The binder covered a largely nonpolar patch of ATP synthase subunit delta from Chloroflexota, formed by helical segments and adjoining loops and bordered by acidic side chains. The starting design, a 79-residue minibinder, lay against this surface with its second helix. Every structure and outcome described here reflects a computed view of the interface, and none was measured in the laboratory.

Target sequence: MISPQRYAKALFEIAIEKSLINEWLKQINNISLILDNEDVIVLLDSPQVPENVKFDGIETLFSDIDLLVKNLIFLMTRNRDITKFNLFKDIFNDLVDKHFEITRVQVKTANQIPTNQIEKLKESLLEFVEGSTVEISQIVDENILGGIIIRIGDKVIDASSKTKINNMKDFLLKGAA

Starting binder sequence: SQLKKNRLRLQWMKRQTKKNLAKAEAILAEAQKYPEKYAELAIEYTVRVKINMFFILIHSALIQMVKEAEAEAAANGGN

Modelled complex:
Amino acid sequence: MISPQRYAKALFEIAIEKSLINEWLKQINNISLILDNEDVIVLLDSPQVPENVKFDGIETLFSDIDLLVKNLIFLMTRNRDITKFNLFKDIFNDLVDKHFEITRVQVKTANQIPTNQIEKLKESLLEFVEGSTVEISQIVDENILGGIIIRIGDKVIDASSKTKINNMKDFLLKGAA
Amino acid sequence: SQLKKNRLRLQWMKRQTKKNLAKAEAILAEAQKYPEKYAELAIEYTVRVKINMFFILIHSALIQMVKEAEAEAAANGGN
Repeated sequence: MISPQRYAKALFEIAIEKSLINEWLKQINNISLILDNEDVIVLLDSPQVPENVKFDGIETLFSDIDLLVKNLIFLMTRNRDITKFNLFKDIFNDLVDKHFEITRVQVKTANQIPTNQIEKLKESLLEFVEGSTVEISQIVDENILGGIIIRIGDKVIDASSKTKINNMKDFLLKGAA
Repeated sequence: SQLKKNRLRLQWMKRQTKKNLAKAEAILAEAQKYPEKYAELAIEYTVRVKINMFFILIHSALIQMVKEAEAEAAANGGN
């Protein structure tokens, strides 16, 4: 078995050399739409299915994918590593984000934040992370009494209900809900 | 009994694939006329069709292997 990190690093290094990072990222995400089906993974990993039949199946699924990316799928299938595709995809996305200096930020709030406020938050976070592009994913968690919890990698900024209480119209709107 | 279960499973998969293919073709025709309205739905059914064709390919190969094993056993059982 080969680790998902080794598959991801190998493909990423070739993607850099060929200037195809964004193209192959798009292709890996499209492959994920199909490989998220557990029954597809089970059949590709099954010792009861001959290897040539698995490869014909991969050609059926991914006929329009670049040969080098498709060859990675063949290799993962041959090595019984196709069950680790989602780990591979996550690592490849992280390598792409690091290469383009993208910072992904999880924002957890009691209520949905409007799009215009999301964009203002993104601009503010750009100052904090200097020189990075910020991508925000929003999670609504009603168990938060109010305010915002911001996670950047392994760092957490907790601006929930105890912060700036004297100026808390948002707290009064979100509290006890 | 396992051979019979595999054949019934393949028949069911073929029926589902025909249904999904017809639906995908109808959605793709609408998506050509109204691409913003139907783009995500067309992607969803295209993915379903690809997966169903993959299942048919795999299970057809497995059924053929079973048929060849049955034919070989019948020939050897004549000994």

Each mutant was built on, and compared with, the working design, meaning the best binder up to that point. Mutations always refer to the binder and lie in its second helix unless stated otherwise.

## Mutant 1: V47Q/L62F

Binder V47 had packed against target L33 and I34, and binder L62 against target V49. The V47Q/L62F mutant was predicted to bind less tightly than the working design. F62 still met target V49, but Q47 only grazed target L33, and binder I51 and I58 lost contact with target N37 and V53, respectively. A polar amide may suit the aliphatic L33/I34 surface poorly, although the two mutations were not separated.

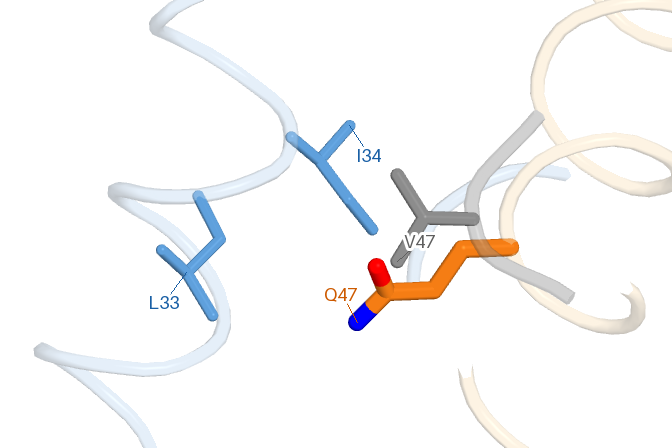
V47Q beside target L33 and I34, with the old side chain gray, the new one orange and target residues blue. These views use one predicted model apiece and draw its polar contacts as dashes; some don't hold up in repeat predictions, and the text doesn't count them.

## Mutant 2: F54M/L62N

Binder F54 had sat in the middle of the patch, among target V40, L43, L44, G57 and L61, while L62 touched target V49. Introducing F54M/L62N sharply lowered the predicted affinity. No reliable binding pose emerged, so new contacts could not be assigned. Flexible methionine may fill the central site less well than a flat ring, and asparagine offers little to a valine.

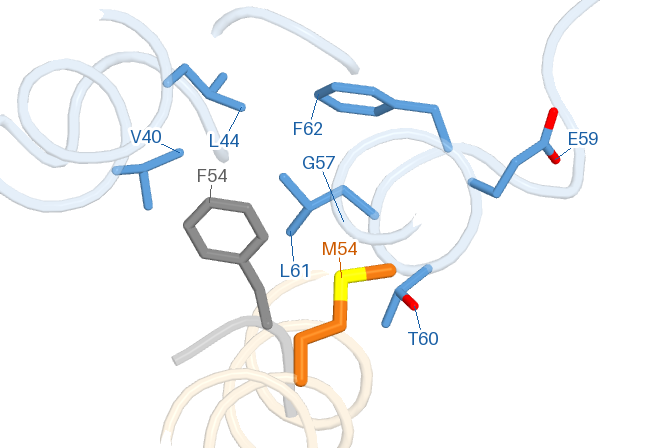
F54M laid onto the earlier design's pose, near target V40, L44, G57 and L61.

## Mutant 3: K50I/F54Y

Binder K50 had lain against target L61 and formed a salt bridge with target D64, one helical turn from the central F54. When K50I/F54Y was introduced, modelled binding was greatly weakened. The binder could not be placed with confidence. Isoleucine cannot form the salt bridge, and tyrosine brings a hydroxyl to a nonpolar site; either could have been responsible.

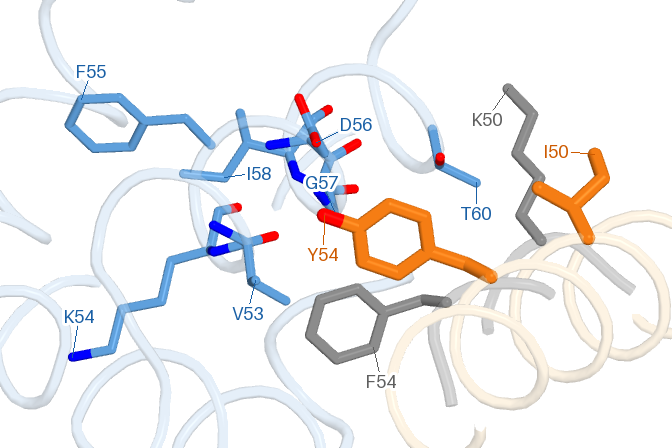
F54Y and K50I laid onto the earlier design's pose, with target V53, D56, G57 and T60 among the residues drawn.

## Mutant 4: I51N/L57I

Binder I51 had contacted target I34, N37 and V40, and binder L57 had rested on target D56. I51N/L57I markedly weakened predicted binding and left the pose uncertain. Asparagine probably removed useful hydrophobic surface beside target I34 and V40, though the branching of isoleucine close to the backbone might also have hindered position 57.

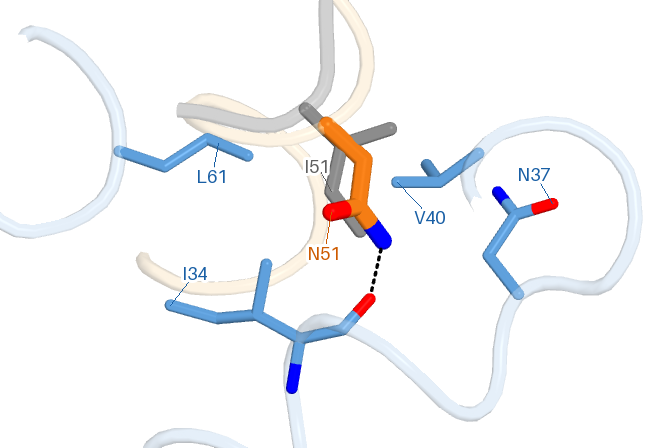
I51N with target I34, N37, V40 and L61.

## Mutant 5: M13L/N20S

Binder M13 and N20 lay in the first helix, and neither had made steady contact with the target. With M13L/N20S, the predicted outcome was an improvement in binding. L13 and S20 made no steady contact either, so the interface did not explain the gain; an effect on the binder's own fold is possible. Both mutations were carried into the working design.

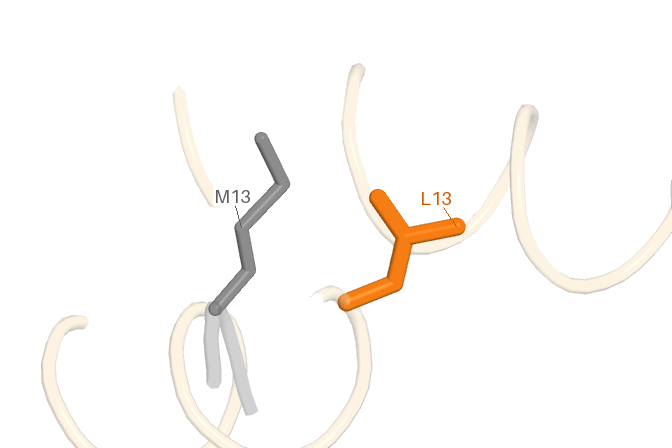
M13L, with the old binder laid onto the new pose and no target residue close enough to be drawn.

## Mutant 6: I58K/M65I

Binder I58 had packed against target L43, V49 and V53, and M65 against target P50 in a loop. The I58K/M65I mutant was expected to bind far less tightly than the working design. Its position on the target was unresolved. Placing a charge among aliphatic side chains was the likelier cost, although a contribution from M65I could not be excluded.

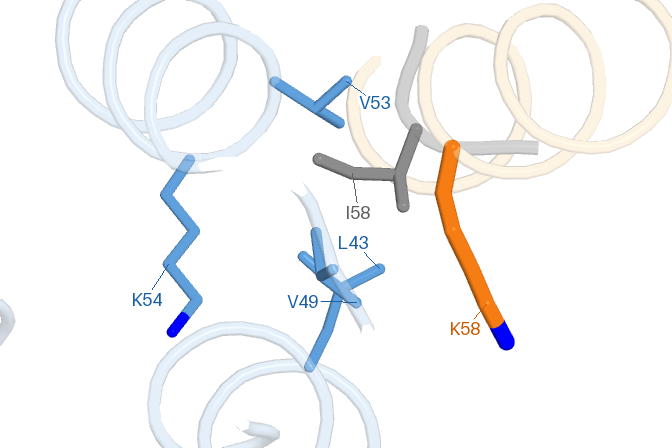
I58K with target L43, V49, V53 and K54.

## Mutant 7: F55I/L62Y

Binder F55 had covered target D39, V40 and L43, whereas L62 now only brushed target Q48, V49 and P50. Introducing F55I/L62Y greatly reduced the computed affinity. I55 made only marginal contact with target D39 and L43, Y62 scarcely reached target Q48, and binder K50 no longer packed against target L61. Isoleucine apparently lacked the reach of the ring, and tyrosine supplied no compensating contact.

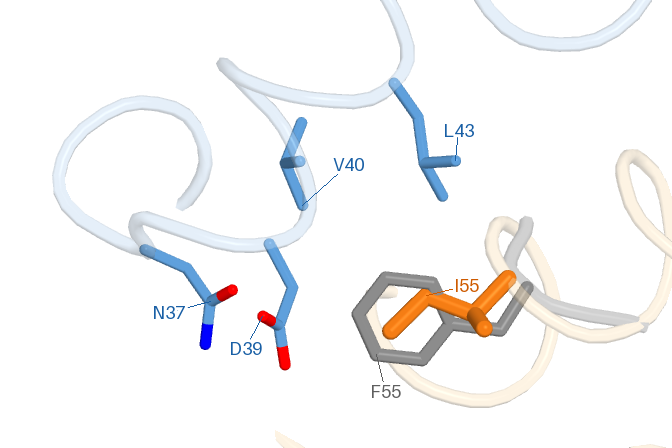
F55I with target N37, D39, V40 and L43.

## Mutant 8: F55R/M65L

The ring of binder F55 had spanned acidic D39 and nonpolar V40 and L43 of the target, and M65 had touched target P50. When F55R/M65L was introduced, predicted binding was weakened. R55 formed a salt bridge with target D39 but gave up the ring's packing. L65 kept the contact with target P50, while binder V47 lost target L33. The ion pair seemed insufficient to repay the lost hydrophobic contact.

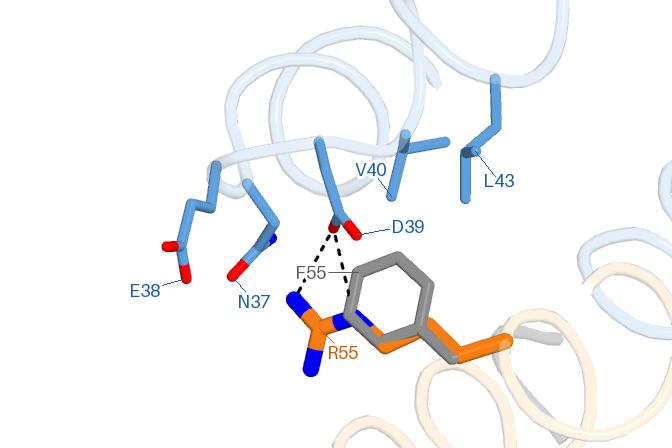
F55R with target N37, E38, D39, V40 and L43.

## Mutant 9: V47G/F54T

Binder V47 had covered target L33 and I34, and F54 had filled the site between target V40 and L61. V47G/F54T severely weakened modelled binding, and no dependable pose was found. Both mutations removed nonpolar bulk, and both glycine and threonine favor helices relatively poorly, so packing and helix stability may have suffered together.

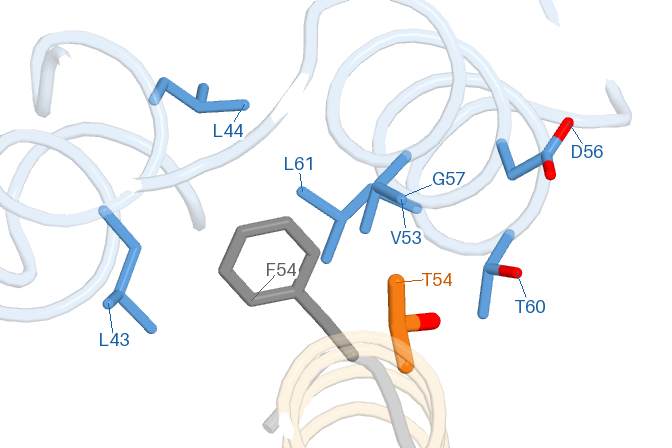
F54T laid onto the earlier design's pose, near target L43, L44, G57 and L61.

## Mutant 10: M53K/L62F

Binder M53 had made only glancing contact with target T60, as had L62 with target Q48, V49 and P50. With M53K/L62F, the predicted outcome was a large improvement in binding. K53 still only skimmed target T60, but F62 packed against target V49. Binder L57 gained contact with target G57, while binder I58 lost target V49 and V53.

The larger ring may have reached the loop better, and lysine may suit the acidic surroundings, although it formed no salt bridge. L62F had also been part of the unfavorable V47Q/L62F pair, so neither mutation could be credited alone. Both were carried into the working design.

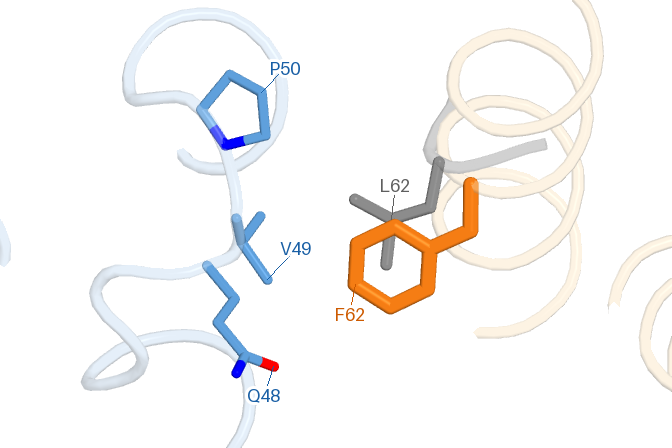
L62F with target Q48, V49 and P50.

## Mutant 11: K50R/I58W

In the working design, binder K50 packed against target I34 and L61 and paired with target D64, while I58 touched target L43. The K50R/I58W mutant was predicted to bind less tightly. R50 kept the salt bridge and the packing on target L61, and hydrogen-bonded to that residue's backbone, but lost target I34. W58 reached target L43 and V49. However, binder F62 lost target V49 and binder L57 lost target G57, suggesting that the bulky indole displaced neighboring contacts.

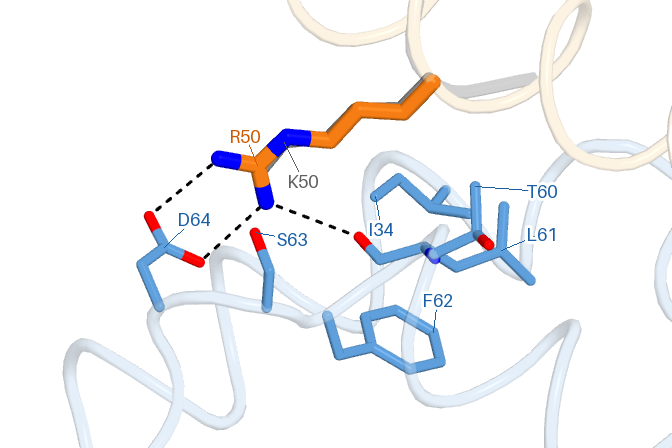
K50R with target I34, T60, L61 and D64 among the residues drawn.

## Mutant 12: F54Q/L57H

Binder F54 had occupied the nonpolar center, with L57 alongside on target D56 and G57. Introducing F54Q/L57H lowered the expected affinity substantially. The complex had no well-defined arrangement. Both replacements were more polar, and burying them without hydrogen-bond partners would probably be costly.

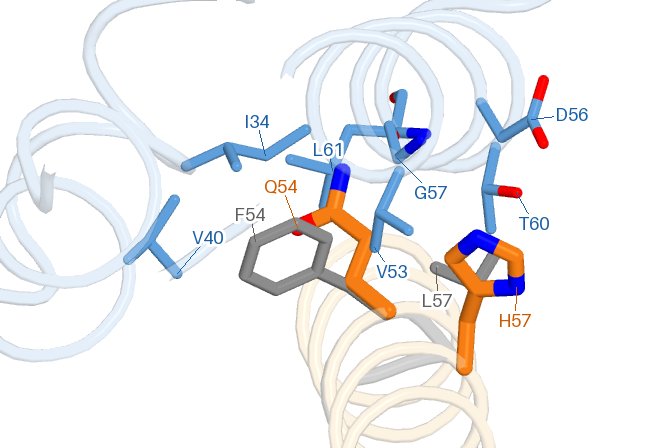
F54Q and L57H laid onto the earlier design's pose, near target V40, D56, G57 and L61.

## Mutant 13: K50Y/F54I

Binder K50 had paired with target D64, and both K50 and F54 had packed against target L61. When K50Y/F54I was introduced, computed binding was much weakened. No trustworthy pose remained. Tyrosine removed the positive charge, and isoleucine, though hydrophobic, may have been too short or the wrong shape for the central site.

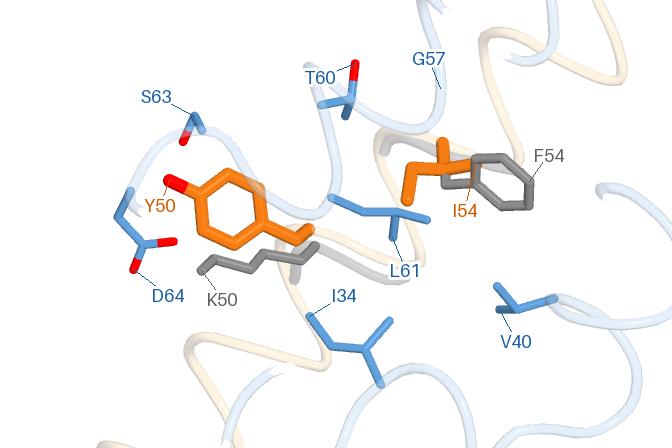
F54I and K50Y laid onto the earlier design's pose, near target V40, G57, L61 and D64.

## Mutant 14: F54M/A61F

Binder F54 had lain among target V40, L43, L44, G57 and L61, and the small binder residue A61 against target V53. F54M/A61F strongly weakened predicted binding, leaving the binder without a reliable placement. This echoed the earlier F54M mutant and pointed to a need for the ring at position 54, although F61 might also have crowded target V53.

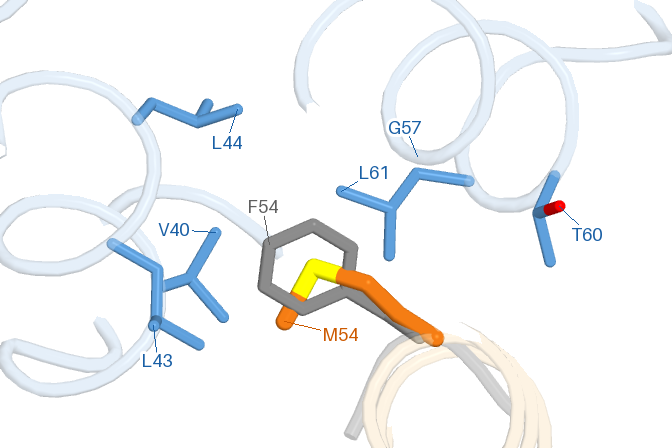
F54M with target V40, L43, L44, G57, T60 and L61.

## Mutant 15: F55N/F62W

Binder F55 had packed against target D39, V40 and L43, and binder F62 against target V49. With F55N/F62W, the predicted outcome was a steep decline in binding. New contacts could not be determined with confidence. As with isoleucine and arginine, asparagine probably failed to replace the broad nonpolar face at position 55, and tryptophan may have been too large beside the loop.

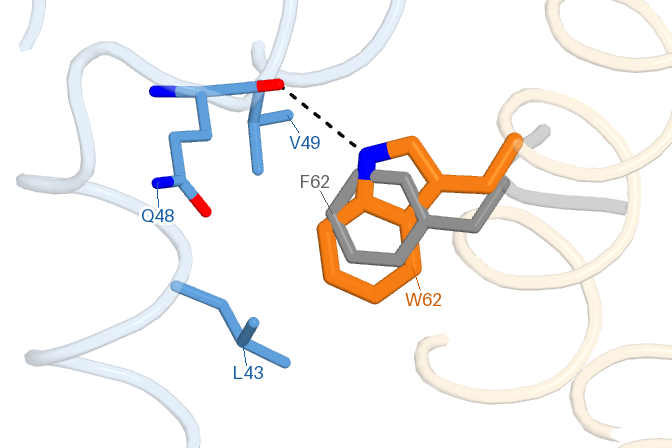
F62W with target L43, Q48 and V49.

## Mutant 16: I58T/A61E

Binder I58 had touched target L43, and binder A61 target V53. The I58T/A61E mutant was expected to bind much less tightly than the working design. T58 contacted target L43 and V53, and E61 retained target V53, but its carboxylate lay close to target D56. Binder L57 also lost target G57. Charge repulsion and a more polar residue at position 58 were both plausible causes.

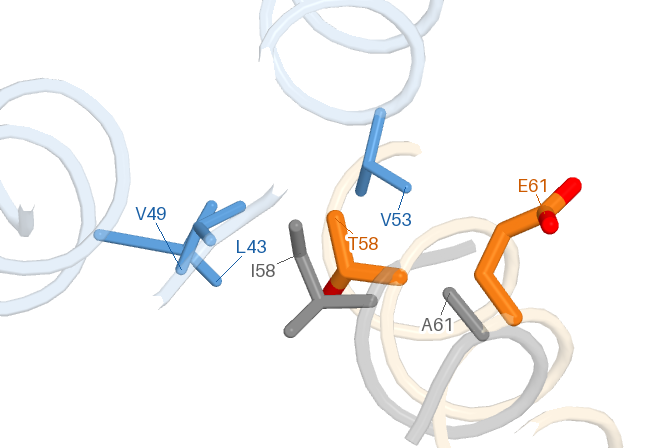
I58T and A61E with target L43, V49 and V53.

## The resulting design

The best design was mutant 10, carrying M13L/N20S/M53K/L62F. It had a confidently modelled interface and was predicted to bind far better than the starting design.

Final binder sequence: SQLKKNRLRLQWLKRQTKKSLAKAEAILAEAQKYPEKYAELAIEYTVRVKINKFFILIHSAFIQMVKEAEAEAAANGGN

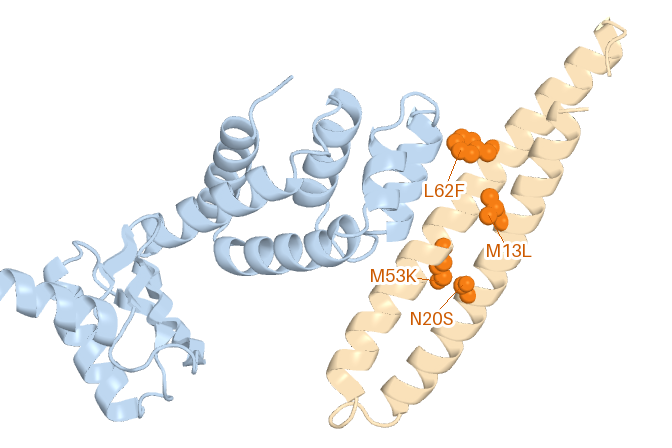
The whole final complex, with the target pale blue, the binder pale orange and side chains that differ from the start as orange spheres.

Because mutations came in pairs, preferences at single positions remain inferences. The predictions favored a continuous hydrophobic face on the second helix, centered on binder F54 against target V40, L43, L44, G57 and L61, and binder F55 against target D39, V40 and L43. Every mutant that replaced either ring fared worse. Around them, the predictions favored aliphatic side chains at binder positions 47, 51, 57 and 58, and lysine at 50 to pack against target I34 and L61 while pairing with target D64. Farther along, they favored a small residue at 61 against target V53 and phenylalanine at 62 against target V49, the latter accompanied by lysine at 53. Binder M65 covered target P50.

The features to avoid were polar or charged groups on the nonpolar patch, an acidic side chain near target D56, loss of the positive charge facing target D64, and extra bulk or new salt bridges that came at the expense of existing packing.